Researcher: The target is a GIY-YIG nuclease superfamily protein from Bacteroidetes bacterium ADurb.Bin141.

Target sequence: MPCAYIIFSPALNKFYIGASSENATQRLEKHNLASYGSHFTSAANDWQLKLEIPCASFSLARKIELYIKKMKSRKFIEKLIASPDEVQILIDKCSATDSPD

Starting minibinder: NLYDYLARLRRRDPRRFRRFLRRFVRRYGPLSEEVRVTVGDALKAEDKGEDVDDDAIDVAVEFAADNGVSSAAVIALAN

The predicted pose of the binder on its target:
Amino acid sequence: MPCAYIIFSPALNKFYIGASSENATQRLEKHNLASYGSHFTSAANDWQLKLEIPCASFSLARKIELYIKKMKSRKFIEKLIASPDEVQILIDKCSATDSPD
Amino acid sequence: NLYDYLARLRRRDPRRFRRFLRRFVRRYGPLSEEVRVTVGDALKAEDKGEDVDDDAIDVAVEFAADNGVSSAAVIALAN
């Protein structure tokens, strides 16, 4: 199932935001592999899943990922982790912009 | 490594990098929605003269790792 996800490395004290066509647990296991190719996440092997946002399509998951990245706000990330209502607001906002124009 | 090769290609030879994106999407986009959407969007941004999404290289490298596609096979798409 496609999803947008947020993972955290205690060692780096950093969040990473991603989108996947597979579930977040499978993607997290890959990020923790030493040989996995993602440039940013290869800096650590202690990534923990903090939020999974299941999406009906990868396109929606990608829009959510980009929205969170564009905010450049750790406070926003922490709010999403803490609040299912805030996650639903985000989903609704990104779904409303799903049309090309 | 493959990431460094593609990142260098993007900086030094944008026309070959665009060729790589187009061929990668053509060959692997039917097999992967992540490739089709993320690398496809990067190709569209290149066509419009906009900033290219940094995630396209990560997605290409991750796809190759997930599917056993050699670095040499990926690099050949830029030729």

Modeller: Every structure and binding effect here is a computed prediction, not a measurement.

Researcher: The first step is Y3M/E33D/D55F. Binder Y3 rests against target H39, E33 against F58, and D55 forms salt bridges with R62 and K69. What happens?

Modeller: Predicted binding is weaker, and no reliable pose emerges, so the starting design stays. Phenylalanine cannot pair with those positive charges, a plausible cost, though any of the three replacements could contribute.

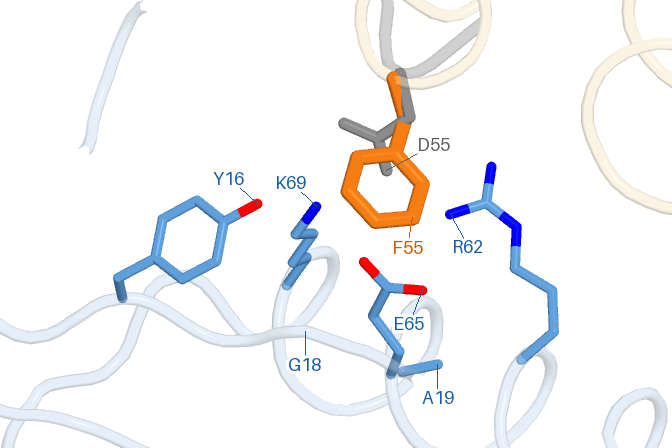
D55F laid onto the earlier pose near target R62, E65 and K69, with the old side chain gray, the new one orange and target residues blue. Each close-up shows one of several predicted models, with close polar atoms joined by dashes; a bond that most other predictions lack is treated as absent in the text.

Researcher: What about V37I/D41E? Binder V37 lies against target F58 and R62, while D41 has no lasting contact.

Modeller: This pair comes out ahead in the prediction and is kept. Binder I37 also reaches target S59, and E41 packs against R62 and forms a salt bridge. Each side chain gains one carbon, and the extra reach probably helps.

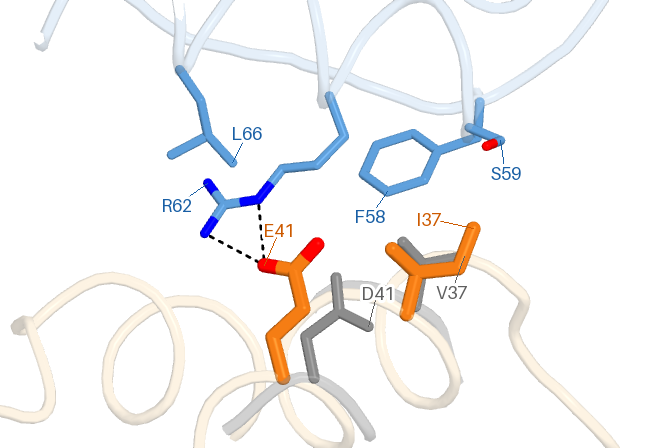
V37I/D41E beside target F58, S59 and R62.

Researcher: Next is Y3W/R18K/G29A/E62W. Binder Y3 touches target H39, and E62 pairs with R27 and touches Y36. R18 and G29 make no steady contact.

Modeller: Predicted affinity rises, making this the best design so far. Binder W3 still meets target H39, while W62 spreads across R27, H31, Y36 and S38. Broad ring packing may outweigh the lost salt bridge, but the four replacements share the credit.

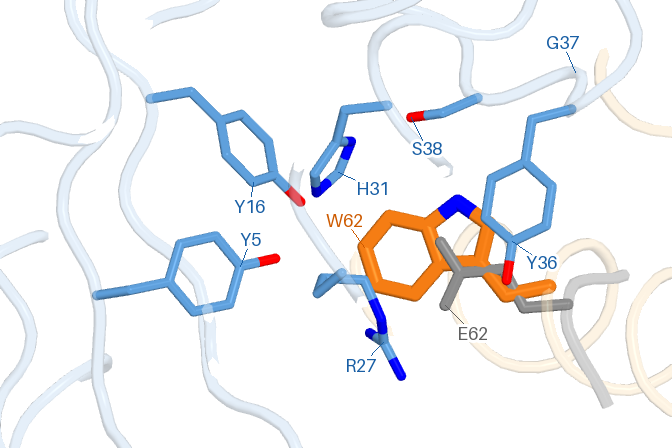
E62W among target R27, H31, Y36 and S38.

Researcher: And E33Q/E34V? Binder E33 touches target F58. E34 packs against S20, S21 and F58, hydrogen-bonds to S21, including its backbone, and pairs with R27.

Modeller: The variant is a far poorer predicted binder, with no dependable pose, and is dropped. Valine's side chain offers neither hydrogen bonds nor charge, which may be the larger problem.

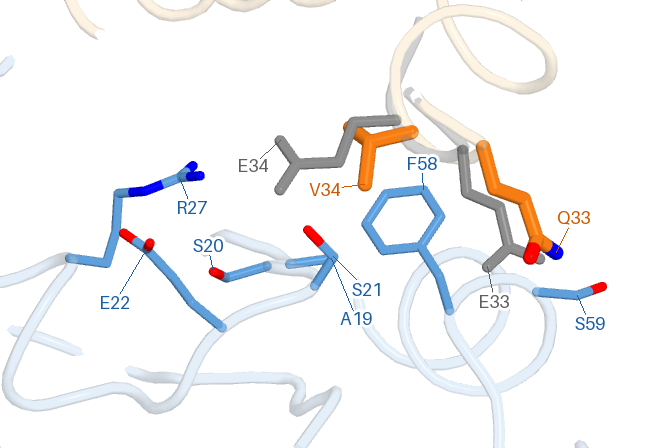
E33Q/E34V laid onto the earlier pose near target S21, R27 and F58.

Researcher: How does D4A/E34L/W62Q/A65M fare? Binder D4 grazes target H39, E34 holds S21 and R27, W62 covers the patch around H31, and A65 touches Y36.

Modeller: It falls far behind in the prediction and is discarded. Its placement is uncertain, but losing both the glutamate's polar bonds and the tryptophan's broad surface is a likely explanation.

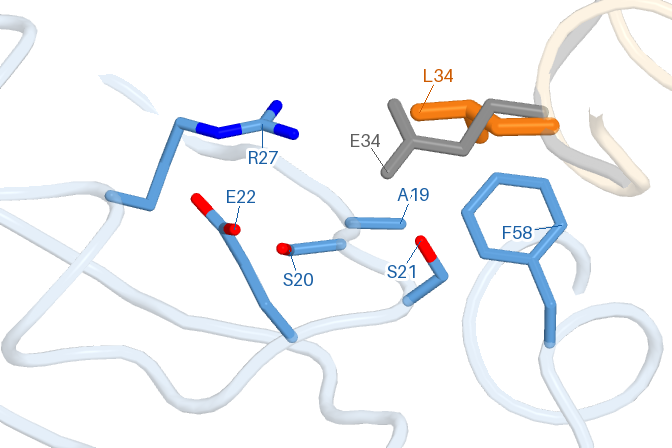
E34L laid onto the earlier pose near target S20, S21 and R27.

Researcher: Take E33Y/E41D/D66E. Binder E33 touches target F58, and E41 pairs with R62. D66 pairs with K30 and hydrogen-bonds to Y36, close to the negative E22.

Modeller: Predicted affinity falls sharply, so none is kept. Both acid replacements preserve charge, suggesting that length matters or that tyrosine fits badly. Without a trustworthy pose, I cannot say which.

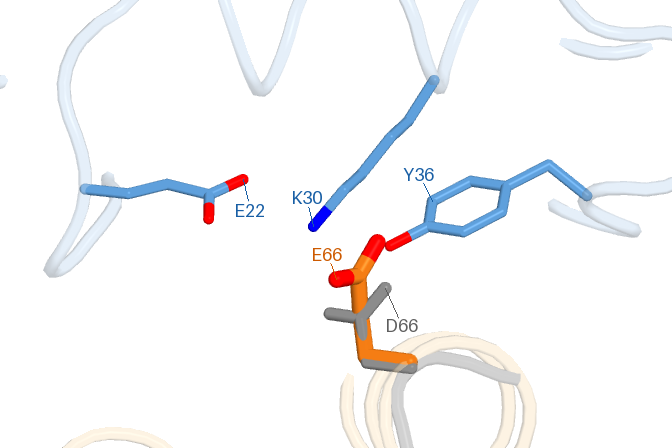
D66E laid onto the earlier pose near target E22, K30 and Y36.

Researcher: What of W3Y/I37Y/W62E? Binder W3 meets target H39, I37 meets F58, S59 and R62, and W62 covers R27, H31, Y36 and S38.

Modeller: Predicted binding is much weaker, with no convincing pose, and the variant is set aside. Binder Y3 and E62 both occur in earlier designs that dock, so suspicion falls on the bulky new Y37.

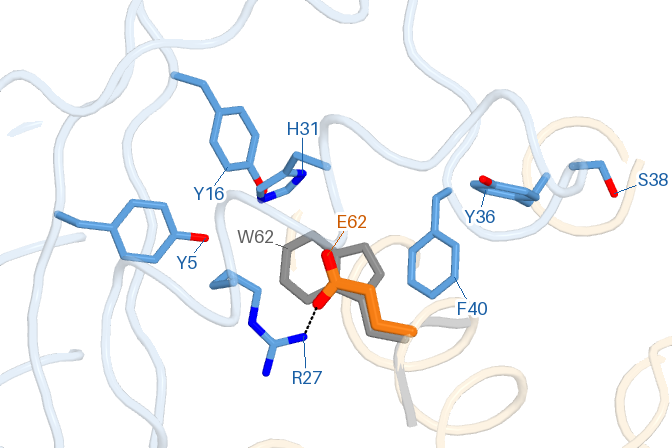
W62E near target R27, H31, Y36 and S38.

Researcher: Now D4Y/D55Q. Binder D4 only brushes target H39, while D55 bridges R62 and K69, near the like-charged E65.

Modeller: This is a poorer predicted binder and is not retained. Binder Y4 packs against target H39 and hydrogen-bonds to it, and binder D53 picks up a salt bridge with R62. Q55, however, only skims its neighbours. The gains apparently fail to cover its two lost salt bridges.

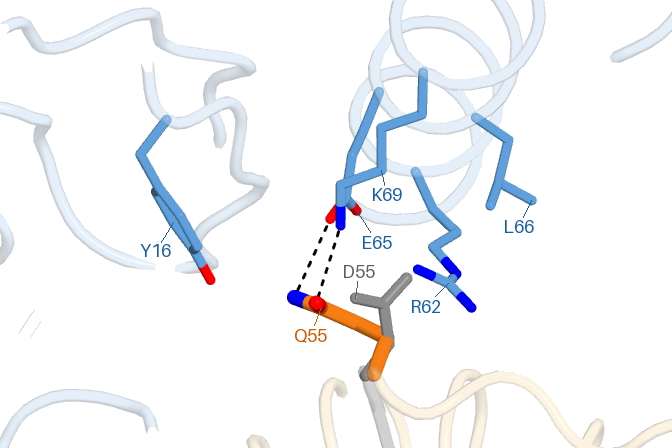
D55Q near target R62, E65 and K69.

Researcher: What does I37V/E41K do? Binder I37 lies across target F58, S59 and R62, and E41 pairs with R62.

Modeller: It comes out far behind in the prediction, without a settled pose, and is dropped. Valine is tolerated in the starting design, so I suspect the lysine, which would face a positive arginine.

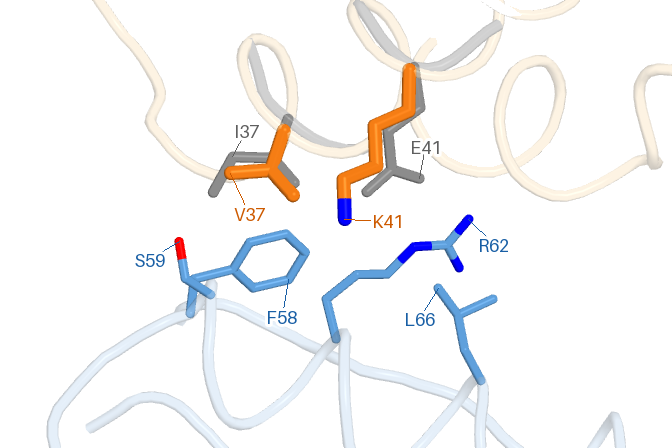
I37V/E41K beside target F58, S59 and R62.

Researcher: And W3Y/E41D, where binder W3 rests on target H39 and E41 pairs with R62?

Modeller: Predicted affinity falls, and the best design so far stands. Binder Y3 only brushes target H39 and F40, though D41 keeps the salt bridge. Binder D53 gains one with R62, and D55 hydrogen-bonds to Y16. But D55 stops packing against R62, and E34 loses a hydrogen bond to S21. The smaller side chains may let the interface shift unfavorably.

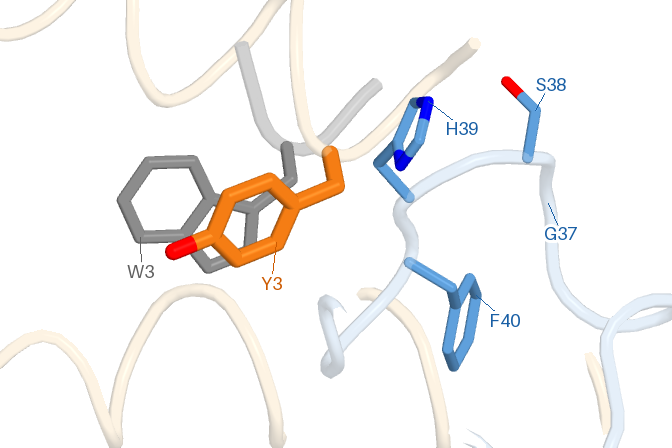
W3Y beside target H39 and F40.

Researcher: Consider W3Y/I37Y, again changing the binder's contacts with target H39 and with F58, S59 and R62.

Modeller: Predicted binding is far weaker, no reliable pose appears, and the pair is rejected. The previous step retains a pose with W3Y, which strengthens the inference that tyrosine is too large for binder position 37.

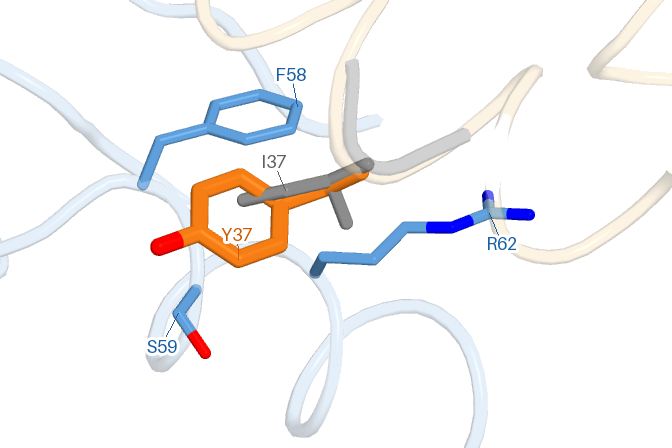
I37Y beside target F58, S59 and R62.

Researcher: How about E34M/D55G? Binder E34 bonds to target S21 and R27, and D55 to R62 and K69.

Modeller: The result is a much poorer predicted binder, with uncertain placement, and is not kept. Two sets of salt bridges would go at once, and glycine may also loosen the binder's helix.

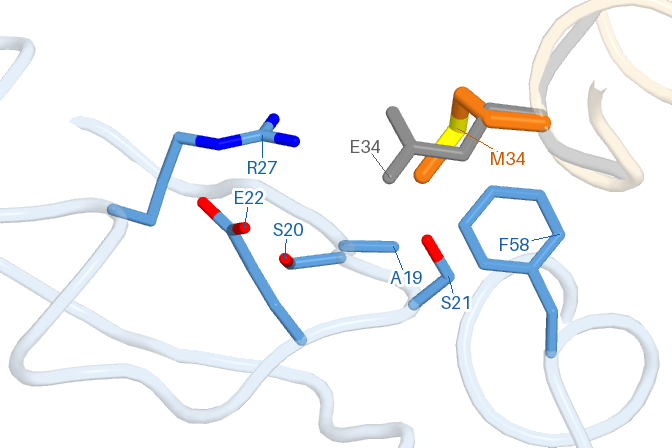
E34M laid onto the earlier pose near target S21, R27 and F58.

Researcher: Next comes W3F/E41S/D55Q/D58N. Binder W3 touches target H39, E41 pairs with R62, D55 pairs with R62 and K69, and D58 grazes Y16, S38 and H39.

Modeller: Predicted affinity drops steeply, so these are discarded. Binder F3 has no steady contact, while S41 and N58 touch the target only lightly. Q55 hydrogen-bonds to target Y16. Binder W62 reaches K30, and D53 pairs with K69 but approaches the negative E65. Removing three acids from a largely positive surface probably outweighs the new contacts.

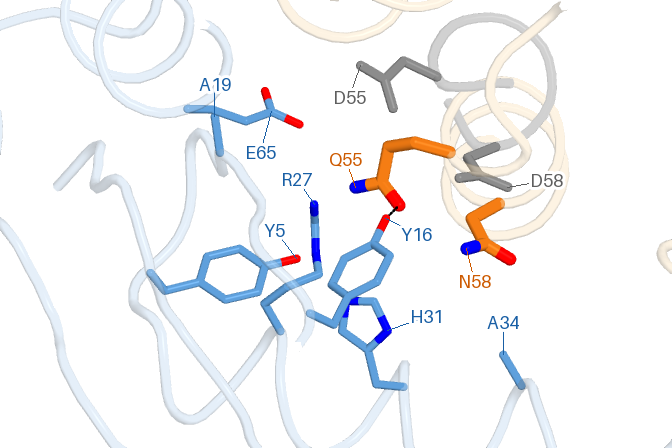
D55Q/D58N near target Y16, H31 and E65.

Researcher: And I37V/E41Q/D55K/D66L? Binder I37 lies against target F58, S59 and R62, while the three acids pair with R62, K69 and K30.

Modeller: This lands far behind in the prediction and is dropped. No pose is dependable, but the chemistry suggests lost salt bridges, compounded by a lysine facing target R62 and K69.

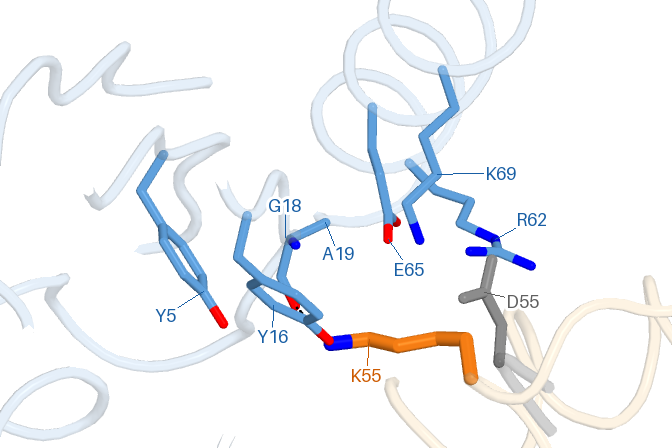
D55K near target R62, E65 and K69.

Researcher: What about T38I/V59A/V61A/A78V? Binder T38 touches target R62, and V61 touches G37. V59 and A78 have no lasting contact.

Modeller: It is a better predicted binder and becomes the best design so far. Binder I38 reaches target F58 as well as R62, and A61 still meets G37. Binder E41 adds packing against R62, and W62 against K30. Extra hydrophobic cover for F58 may help, although no replacement is isolated.

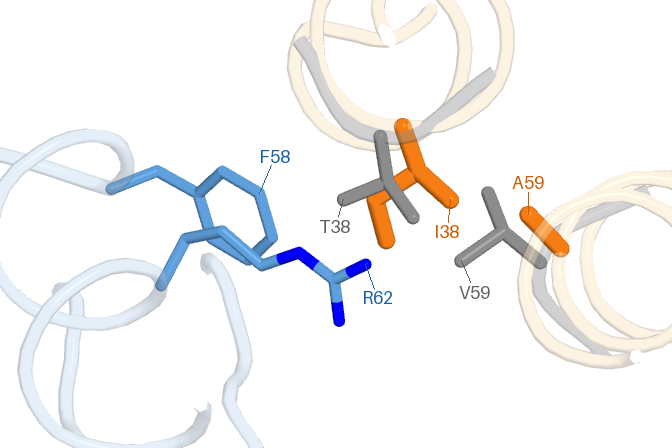
T38I/V59A with target F58 and R62.

Researcher: Then P14R/V25H/G49D. None of these binder residues steadily touches the target.

Modeller: Predicted binding is stronger, and all three are carried forward. The new residues make no steady contact either, so the interface does not explain the gain.

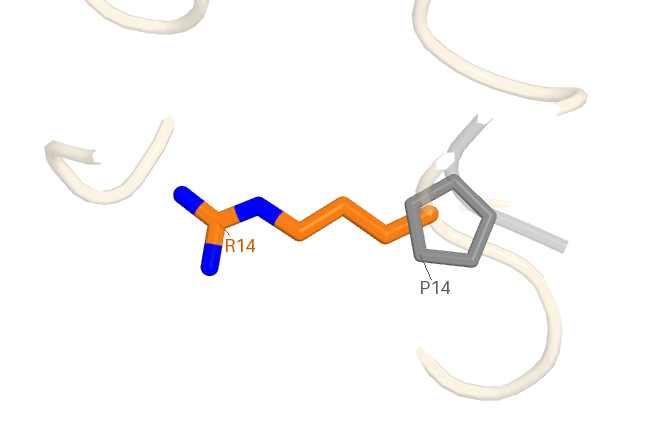
P14R, with no target residue close enough to be drawn.

Researcher: Which design is best overall?

Modeller: That one, a far better predicted binder than the start, with a confidently modelled interface.

Final sequence: NLWDYLARLRRRDRRRFKRFLRRFHRRYAPLSEEVRIIVGEALKAEDKDEDVDDDAIDAAAWFAADNGVSSAAVIALVN

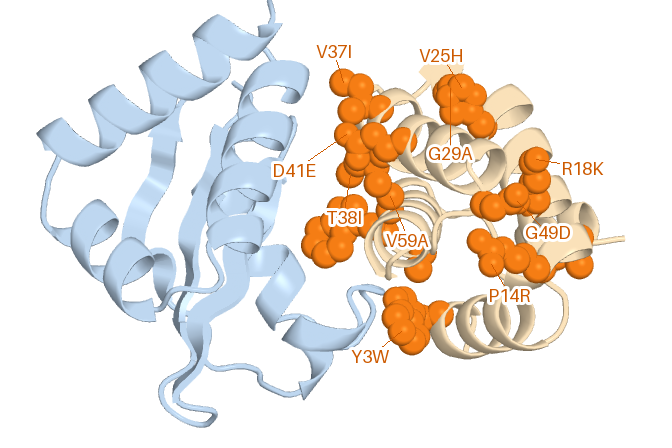
The final complex, with the target pale blue, the binder pale orange and side chains that differ from the start as orange spheres.

Researcher: What does this target want from a binder?

Modeller: The predictions favor acids facing its positive residues: binder E34 at target R27 and S21, E41 at R62, D55 at R62 and K69, and D66 at K30 and Y36. Alongside them, binder I37 and I38 supply medium-sized hydrophobic side chains against target F58 and R62, with E33 also touching F58.

They also favor tryptophan at binder position 62, across target R27, K30, H31, Y36 and S38, and at position 3, against H39, whose backbone bonds to binder D58. Small alanines at binder 61 and 65 sit against target G37 and Y36.

The predictions argue against hydrophobic residues at binder 34, removing or reversing the charge at 41 or 55, and tyrosine at 37. Every step combines replacements, so these single-position preferences remain inferences.